# Designing a minibinder against a Lactonifactor DUF3783 protein

The target was a DUF3783 domain-containing protein from Lactonifactor, possibly just one domain of the full protein.

Target sequence: MNPGCTVLLYNITDPGRKQKIKFICVRLGAKIITVEPAEYLQPVGALAKIPGMEKGAEAYEGPGFSEEMMLLKGFTDGQLNDLLRAFRRERLDKVNLKAVLTDTNREWNSLELYEELKREHEKMSGDPGQA

The binder was a helical miniprotein of 93 residues.

Starting design: QSLVEEIVELAEKALRLHKKAPGSKAYKRTARRARKAIIRLQKKVEEEGEENEEFKDAVRSLGNGFDYYAETGDDDVLLDMMKDFIRRMRRLQ

This is the structural model for those sequences.
Amino acid sequence: MNPGCTVLLYNITDPGRKQKIKFICVRLGAKIITVEPAEYLQPVGALAKIPGMEKGAEAYEGPGFSEEMMLLKGFTDGQLNDLLRAFRRERLDKVNLKAVLTDTNREWNSLELYEELKREHEKMSGDPGQA
Amino acid sequence: QSLVEEIVELAEKALRLHKKAPGSKAYKRTARRARKAIIRLQKKVEEEGEENEEFKDAVRSLGNGFDYYAETGDDDVLLDMMKDFIRRMRRLQ
Repeated sequence: MNPGCTVLLYNITDPGRKQKIKFICVRLGAKIITVEPAEYLQPVGALAKIPGMEKGAEAYEGPGFSEEMMLLKGFTDGQLNDLLRAFRRERLDKVNLKAVLTDTNREWNSLELYEELKREHEKMSGDPGQA
Repeated sequence: QSLVEEIVELAEKALRLHKKAPGSKAYKRTARRARKAIIRLQKKVEEEGEENEEFKDAVRSLGNGFDYYAETGDDDVLLDMMKDFIRRMRRLQ
């Protein structure tokens, strides 16, 4: 299987929804990592187990964010399409905040990633300054 | 009895046993037998050069389910993978 294919999940709280997302990921052979708020200050590449990237000891104690988010490591375009198709097959609402792990964003922490994805999502949905 | 039929029967039995008595010794024994059988099937698929991509994917997916179960203890995902395997094998018939 493809051991480099990993999904980091944030704030998937409904048990039924989480079960279906886990099923999809396991069927595709992806590793699943649930990110807890205490880990939000760590580089996302460290959370994704990129060799050479280590987690620090600092725990995040702030309010965090509640939106679902998903970070994809090691997915090809075809595998990403397979994941999206599986969501439709299972009739699951999409996870609005999604990113592919890159050499640039792997150094960011989860809060930085969240803010960037939220800005991008709001630009696509209209005027983010009004909300 | 073919290896595919053996695995389907074991998966069906595991599903029934789990429904009646979750976590029972009979369920765990049946799941373990199914895992051994899927490992044997994976080896046959590789050795014989199986060409059916849906069949190969179904076999790989069930194996992934057992691997995930071994790492996490998540029976619910494993059971969903067994249901998926049964459905896919019936469709290929």

The site centered on a target helix bearing Q19, K22, F23, V26, R27 and L28, followed by G29 in a loop and I32 in a strand. The binder faced it with helices 3 and 4. All structures and binding effects here are model predictions, and experiments might show something different.

## 1. S61->A / D75->N

Binder S61, in helix 3, lay against target R27 and hydrogen-bonded to its backbone. Binder D75, in helix 4, had no steady target contact.

The calculation favored the pair over the starting design, and both swaps were carried forward. A61 gave up the hydrogen bond but still touched R27, while N75 remained off the interface. Alanine's preference for helices or the removal of a negative charge may have helped, though the contacts did not explain the gain.

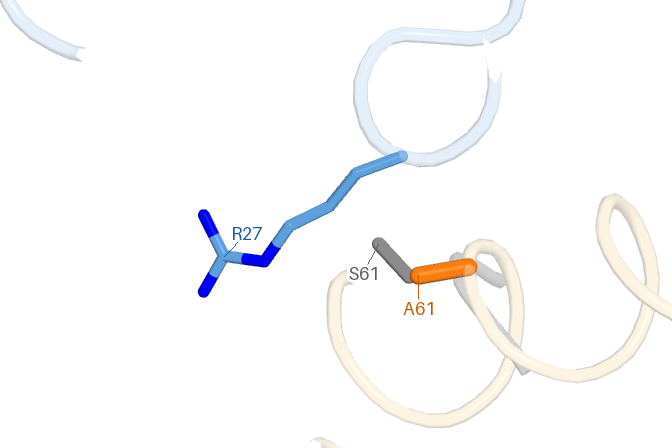
S61->A beside target R27, with the old side chain in gray, the new one in orange and the target in blue. These views use one predicted model apiece and draw its polar contacts as dashes; only those that persist from model to model count as bonds in the text.

## 2. D80->L / M81->L

In binder helix 4, D80 hydrogen-bonded to target Q19 and leaned on F23, while M81 touched target F23 and R27.

This variant scored above its parent and became the best design so far. L80 rested against Q19 and F23, and L81 reached V26 as well as F23 and R27. Binder D74 lost its salt bridge to target K22, and binder D76 its backbone hydrogen bond to Q19. Better nonpolar cover for F23 and V26 probably outweighed those losses, although neither leucine was tested alone.

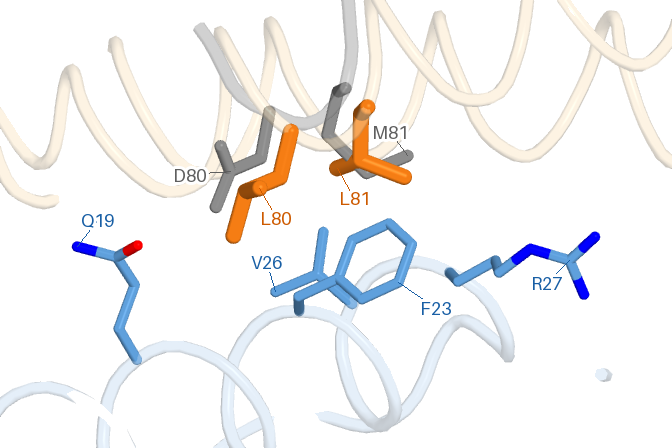
D80->L / M81->L with target Q19, F23, V26 and R27.

## 3. A61->G / V77->L

Binder A61 touched target R27, and V77 in helix 4 sat against target K22 and V26.

The swaps were predicted to weaken binding greatly and were dropped. L77 added contact with F23, but G61 hardly reached R27, and binder N64 shifted its hydrogen bond from the backbone of target V26 to that of R27. Glycine may have loosened helix 3, or the larger leucine may have displaced the binder.

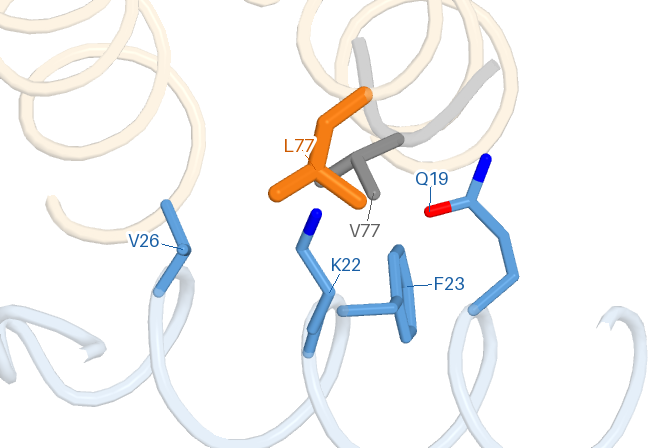
V77->L with target Q19, K22, F23 and V26.

## 4. N64->Q / Y68->R

In binder helix 3, N64 touched target V26 and hydrogen-bonded to its backbone. Y68 covered target V26 and I32.

The variant underperformed badly in silico and was set aside. Q64 only grazed V26 and G29. R68 kept contact with I32 but left V26 and brought its positive charge near target K22. New hydrogen bonds from binder R60 to the target backbone apparently could not make up for uncovering V26 and adding repulsion.

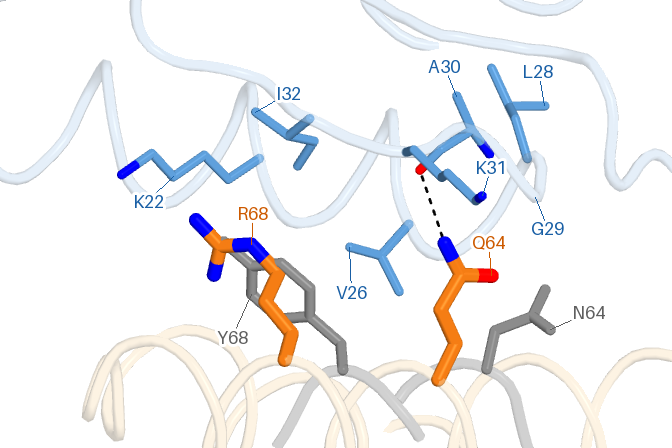
N64->Q / Y68->R near target K22, V26, G29 and I32.

## 5. N64->D / D76->W

Binder N64 bonded to the backbone of target V26, and D76 in helix 4 touched target Q19.

The calculation disfavored this pair, so it was not kept. W76 stayed against Q19 and hydrogen-bonded to it, but binder L80 lost that contact. D64 merely brushed target M1, V26 and G29. Aspartate resembles asparagine in shape but lacks the amide hydrogens to donate to a backbone carbonyl, which may explain the missing bond.

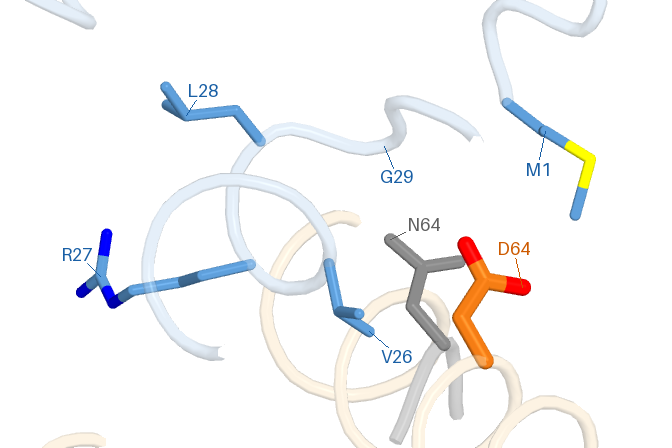
N64->D near target M1, V26, R27, L28 and G29.

## 6. Y68->K / D76->N

Binder Y68 spanned target V26 and I32, while D76 rested on target Q19.

The result scored far below the best design so far and was discarded. N76 still touched Q19, but K68 held only V26. Like arginine before it, lysine covered just part of the nonpolar patch, suggesting that a broad ring suited it better. Losing the negative charge at 76 may also have mattered.

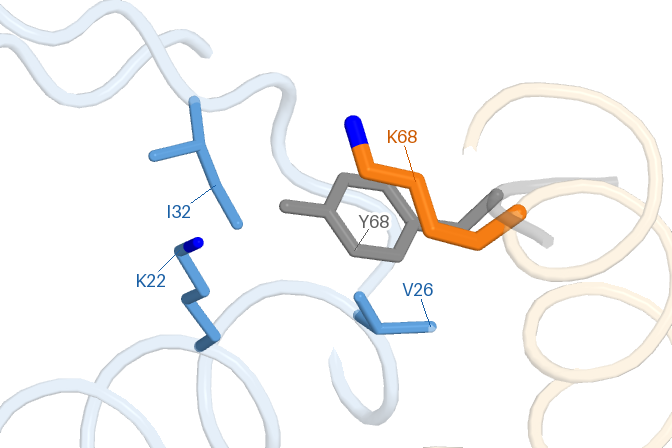
Y68->K with target K22, V26 and I32.

## 7. L81->N / D84->E

Binder L81 touched target F23, V26 and R27. One turn along helix 4, D84 lay against F23 and R27 and formed a salt bridge with the latter.

These swaps were computed to be highly unfavorable and were not retained. N81 touched only F23. E84 formed salt bridges with target R27 and R89 but also approached the like charge of target E90. A polar amide was probably a poor substitute for leucine in such greasy surroundings.

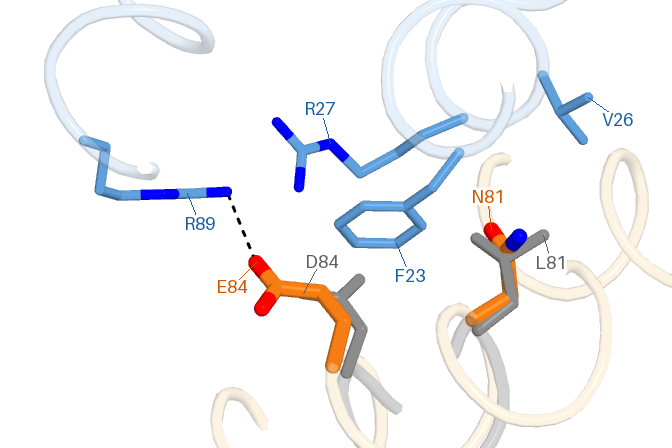
L81->N / D84->E with target F23, V26, R27 and R89.

## 8. D57->Y / N64->K

Binder D57, in helix 3, made no lasting target contact. N64 held target V26 through side-chain contact and a backbone hydrogen bond.

Predicted binding weakened sharply, and the best design so far stood. Y57 settled against target R27, while binder D84 and R88 no longer packed against it. K64 scarcely touched V26. A long, positive side chain likely could not reproduce asparagine's close fit beside this already positive surface.

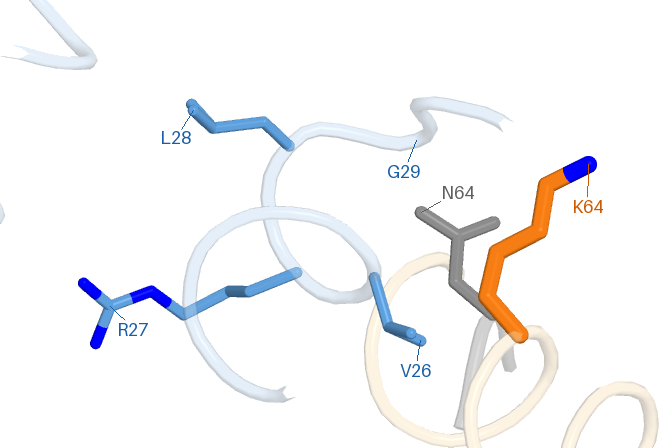
N64->K near target V26, R27, L28 and G29.

## 9. L80->I / L81->H

Binder L80 touched target Q19 and F23, and L81 lay across target F23, V26 and R27.

The calculation strongly disfavored the change, and both leucines stayed. I80 kept the same partners, but H81 lost R27, and binder D84 and R88 also stopped packing against that arginine. The flat, polar histidine may have filled the space poorly, and isoleucine's branching may have suited the helix less well.

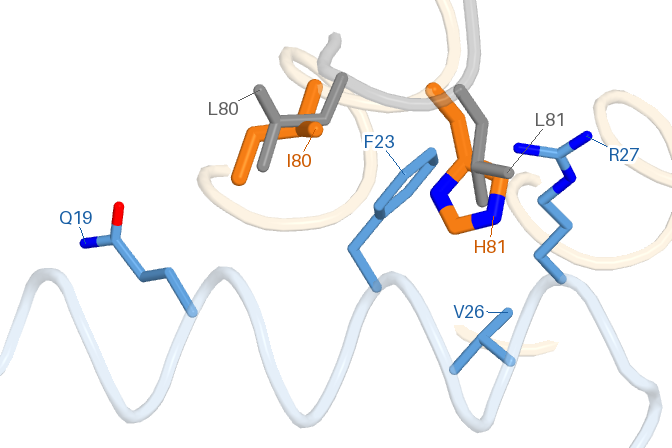
L80->I / L81->H with target Q19, F23, V26 and R27.

## 10. R60->H / A61->V

Binder R60, in helix 3, had no consistent target partner, while its neighbor A61 touched target R27.

This pair scored far below the best design so far and was dropped. The model could not place the binder with confidence, so no new contacts could be read. Valine may have been too bulky for the close approach to R27, but that remained a guess.

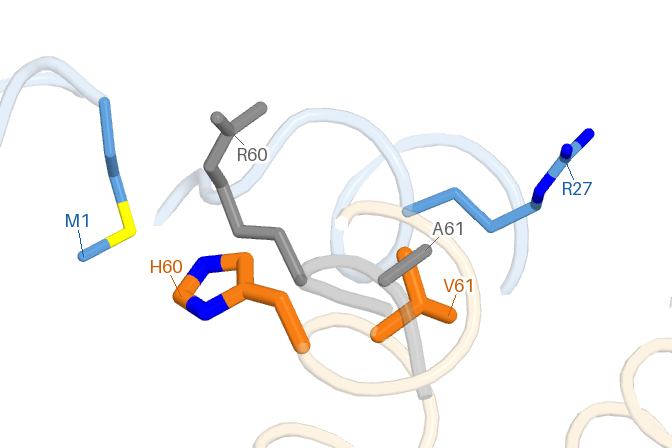
R60->H / A61->V with target M1 and R27.

## 11. D76->L / D84->E

Binder D76 touched target Q19. D84 rested on target F23 and R27 and paired with the arginine's charge.

In silico, the variant underperformed by a wide margin and was not kept. L76 still met Q19, and E84 kept the salt bridge but left F23. Binder N64 moved from target V26 toward R27 and G29, and binder Y68 lost target I32. The longer glutamate may have nudged the whole binder out of position.

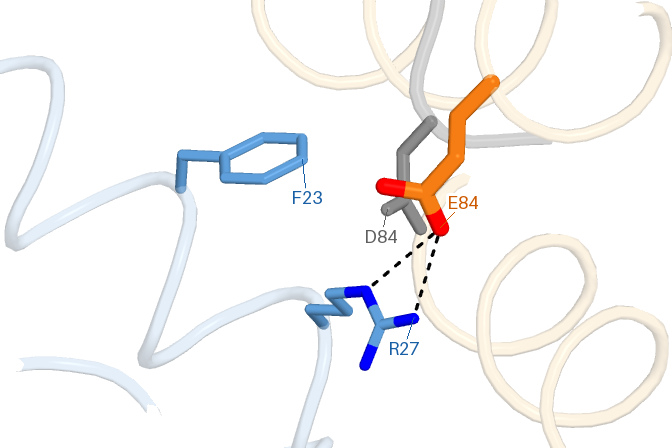
D84->E with target F23 and R27.

## 12. D84->E / R88->A

Binder D84 formed its salt bridge with target R27 and also touched F23. R88, in helix 4, lay against R27 despite their shared positive charge.

The pair was computed to be unfavorable and was left behind. A88 made no steady contact, and E84 kept only the salt bridge. Binder N64 and Y68 slipped as in step 11, hinting that the shared glutamate caused the shift. Any relief from removing the repulsion seemed too small to compensate.

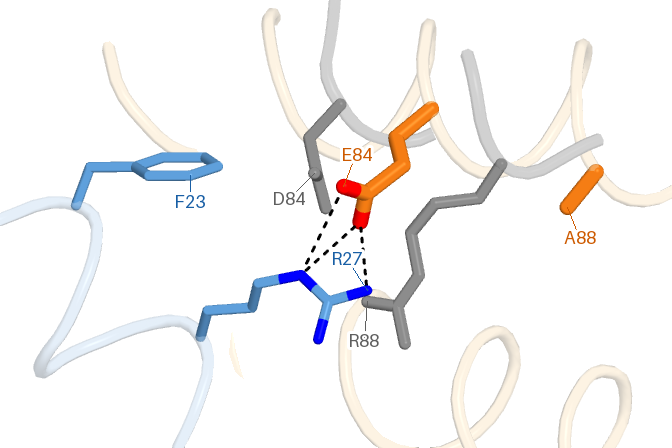
D84->E / R88->A with target F23 and R27.

## 13. L81->W / D84->E

Binder L81 sat among target F23, V26 and R27, with D84 alongside on F23 and R27.

A large loss of binding was predicted, and neither swap was kept. No reliable pose emerged. Other variants carrying E84 had still docked, so tryptophan's bulk was the likelier cause of the lost pose.

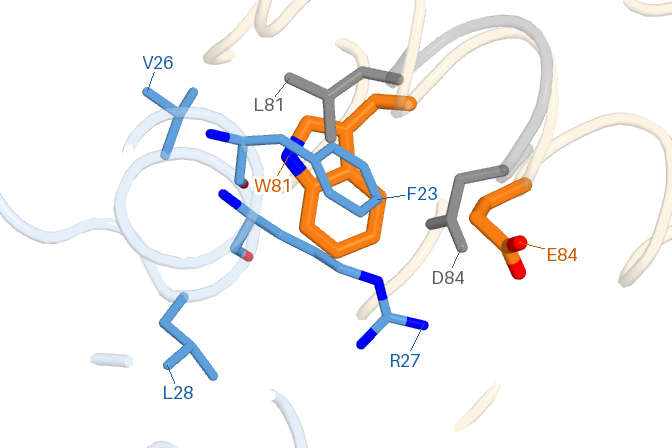
L81->W / D84->E laid onto the earlier design's pose, with target F23, V26, R27 and L28.

## 14. N64->I / L81->D

Both binder residues touched target V26, with N64 also bonding to its backbone and L81 also reaching F23 and R27.

The calculation weighed heavily against this variant, and it was discarded. Its placement was too uncertain to yield contacts. Isoleucine cannot form a side-chain hydrogen bond, and aspartate would put a charge against nonpolar groups, so either could have been responsible.

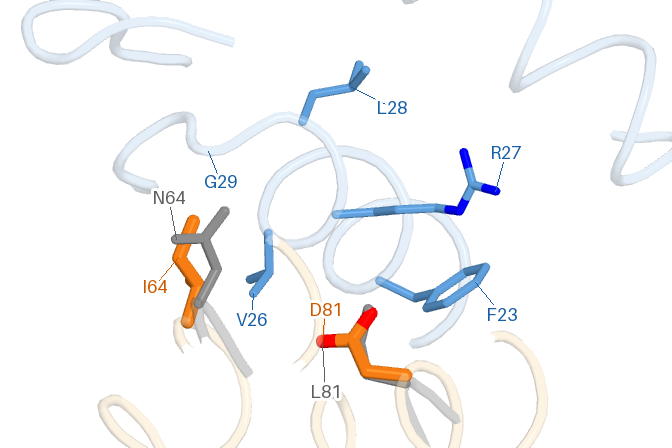
N64->I / L81->D laid onto the earlier design's pose, with target F23, V26, R27, L28 and G29.

## 15. N64->V / L80->V

Binder N64 bonded to the backbone of target V26, and L80 covered target Q19 and F23.

The two valines scored far below the best design so far and were dropped. Again the model found no dependable binding arrangement. V64 lacked a hydrogen-bonding side chain, V80 had less reach than leucine, and both may have destabilized their helices.

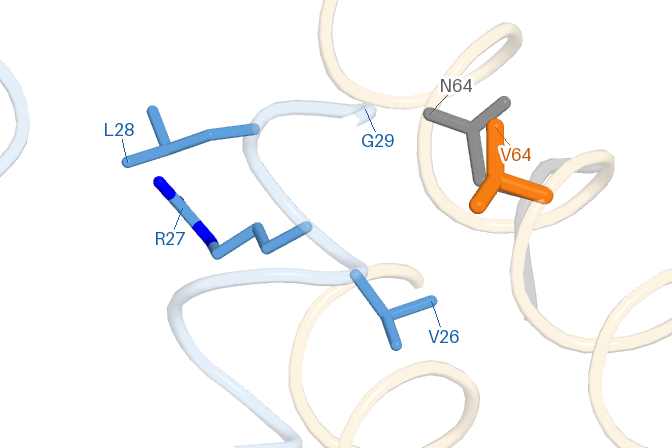
N64->V laid onto the earlier design's pose, with target V26, R27, L28 and G29.

## 16. R60->H / D74->V

Binder R60 had no steady target contact, and D74, in the loop between helices 3 and 4, only grazed target K22.

The swaps were predicted to weaken binding markedly and were not adopted. Neither new residue held the target, yet binder N64 lost its bond to target V26, L81 left V26, and Y68 left target I32. The effect was presumably indirect, perhaps through a change in the loop's shape.

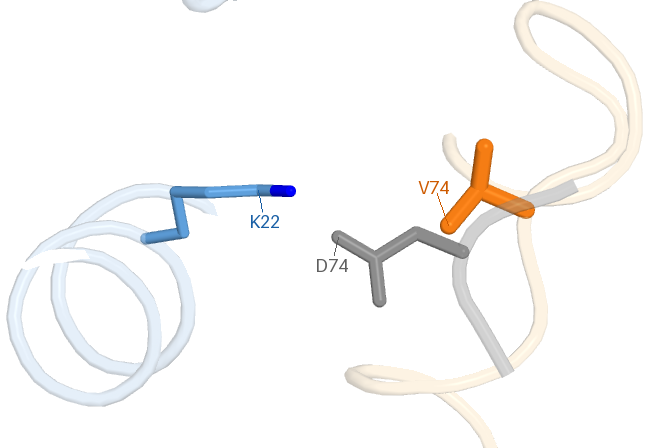
D74->V near target K22.

## 17. A61->P / D84->L

Binder A61 and D84 both touched target R27, with D84 also supplying a salt bridge and contact with F23.

The variant greatly underperformed in silico and was not carried forward. P61 and L84 still touched R27, but the salt bridge and the F23 contact at 84 were gone. Proline probably distorted helix 3, and leucine could not balance the arginine's charge.

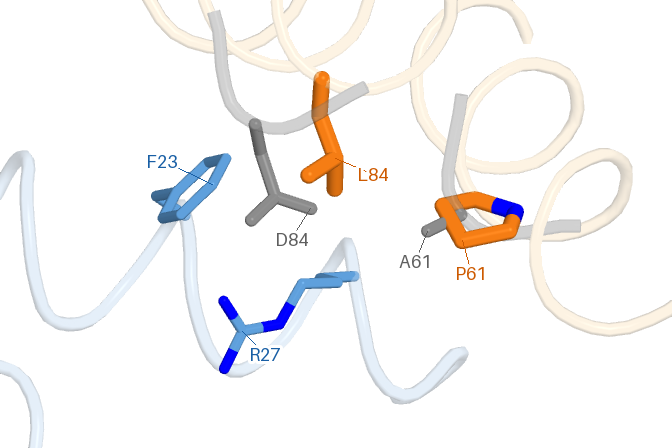
A61->P / D84->L with target F23 and R27.

## What the predictions favor at this site

The best design overall came from step 2. It carried S61->A / D75->N / D80->L / M81->L and scored far above the start, with a confidently predicted interface.

Final design: QSLVEEIVELAEKALRLHKKAPGSKAYKRTARRARKAIIRLQKKVEEEGEENEEFKDAVRALGNGFDYYAETGDNDVLLLLMKDFIRRMRRLQ

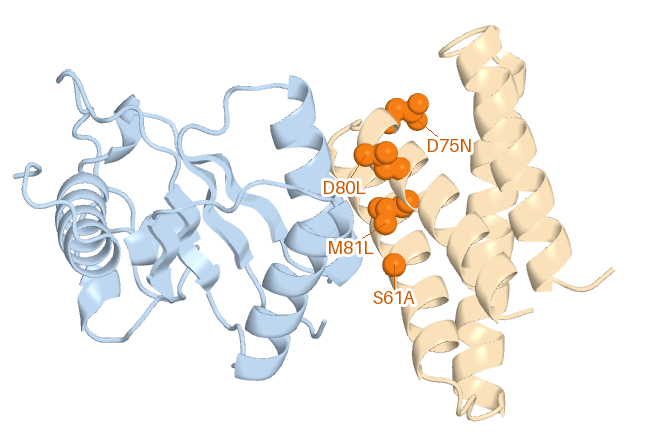
The whole final complex, with the target in pale blue, the binder in pale orange and side chains that differ from the start as orange spheres.

Because swaps came in pairs, preferences at single positions are inferences. The predictions favor a nonpolar center over target F23 and V26, made of binder V77, L80 and L81, with the broad ring of Y68 spanning target V26 and I32. At the edges, they favor a small alanine at 61 against target R27, a short amide at 64 bonding to the backbone of V26, and a short acid at 84 pairing with R27. Binder D76 beside target Q19 and R88 beside R27 complete the interface, with less evidence about what each requires.

The calculations argue against polar or oversized residues at 81, positive charges at 68, glycine, valine or proline at 61, glutamate or leucine at 84, and every replacement tried at 64. Extra peripheral hydrogen bonds and salt bridges did not rescue variants whose fit around target F23, V26 and R27 had loosened.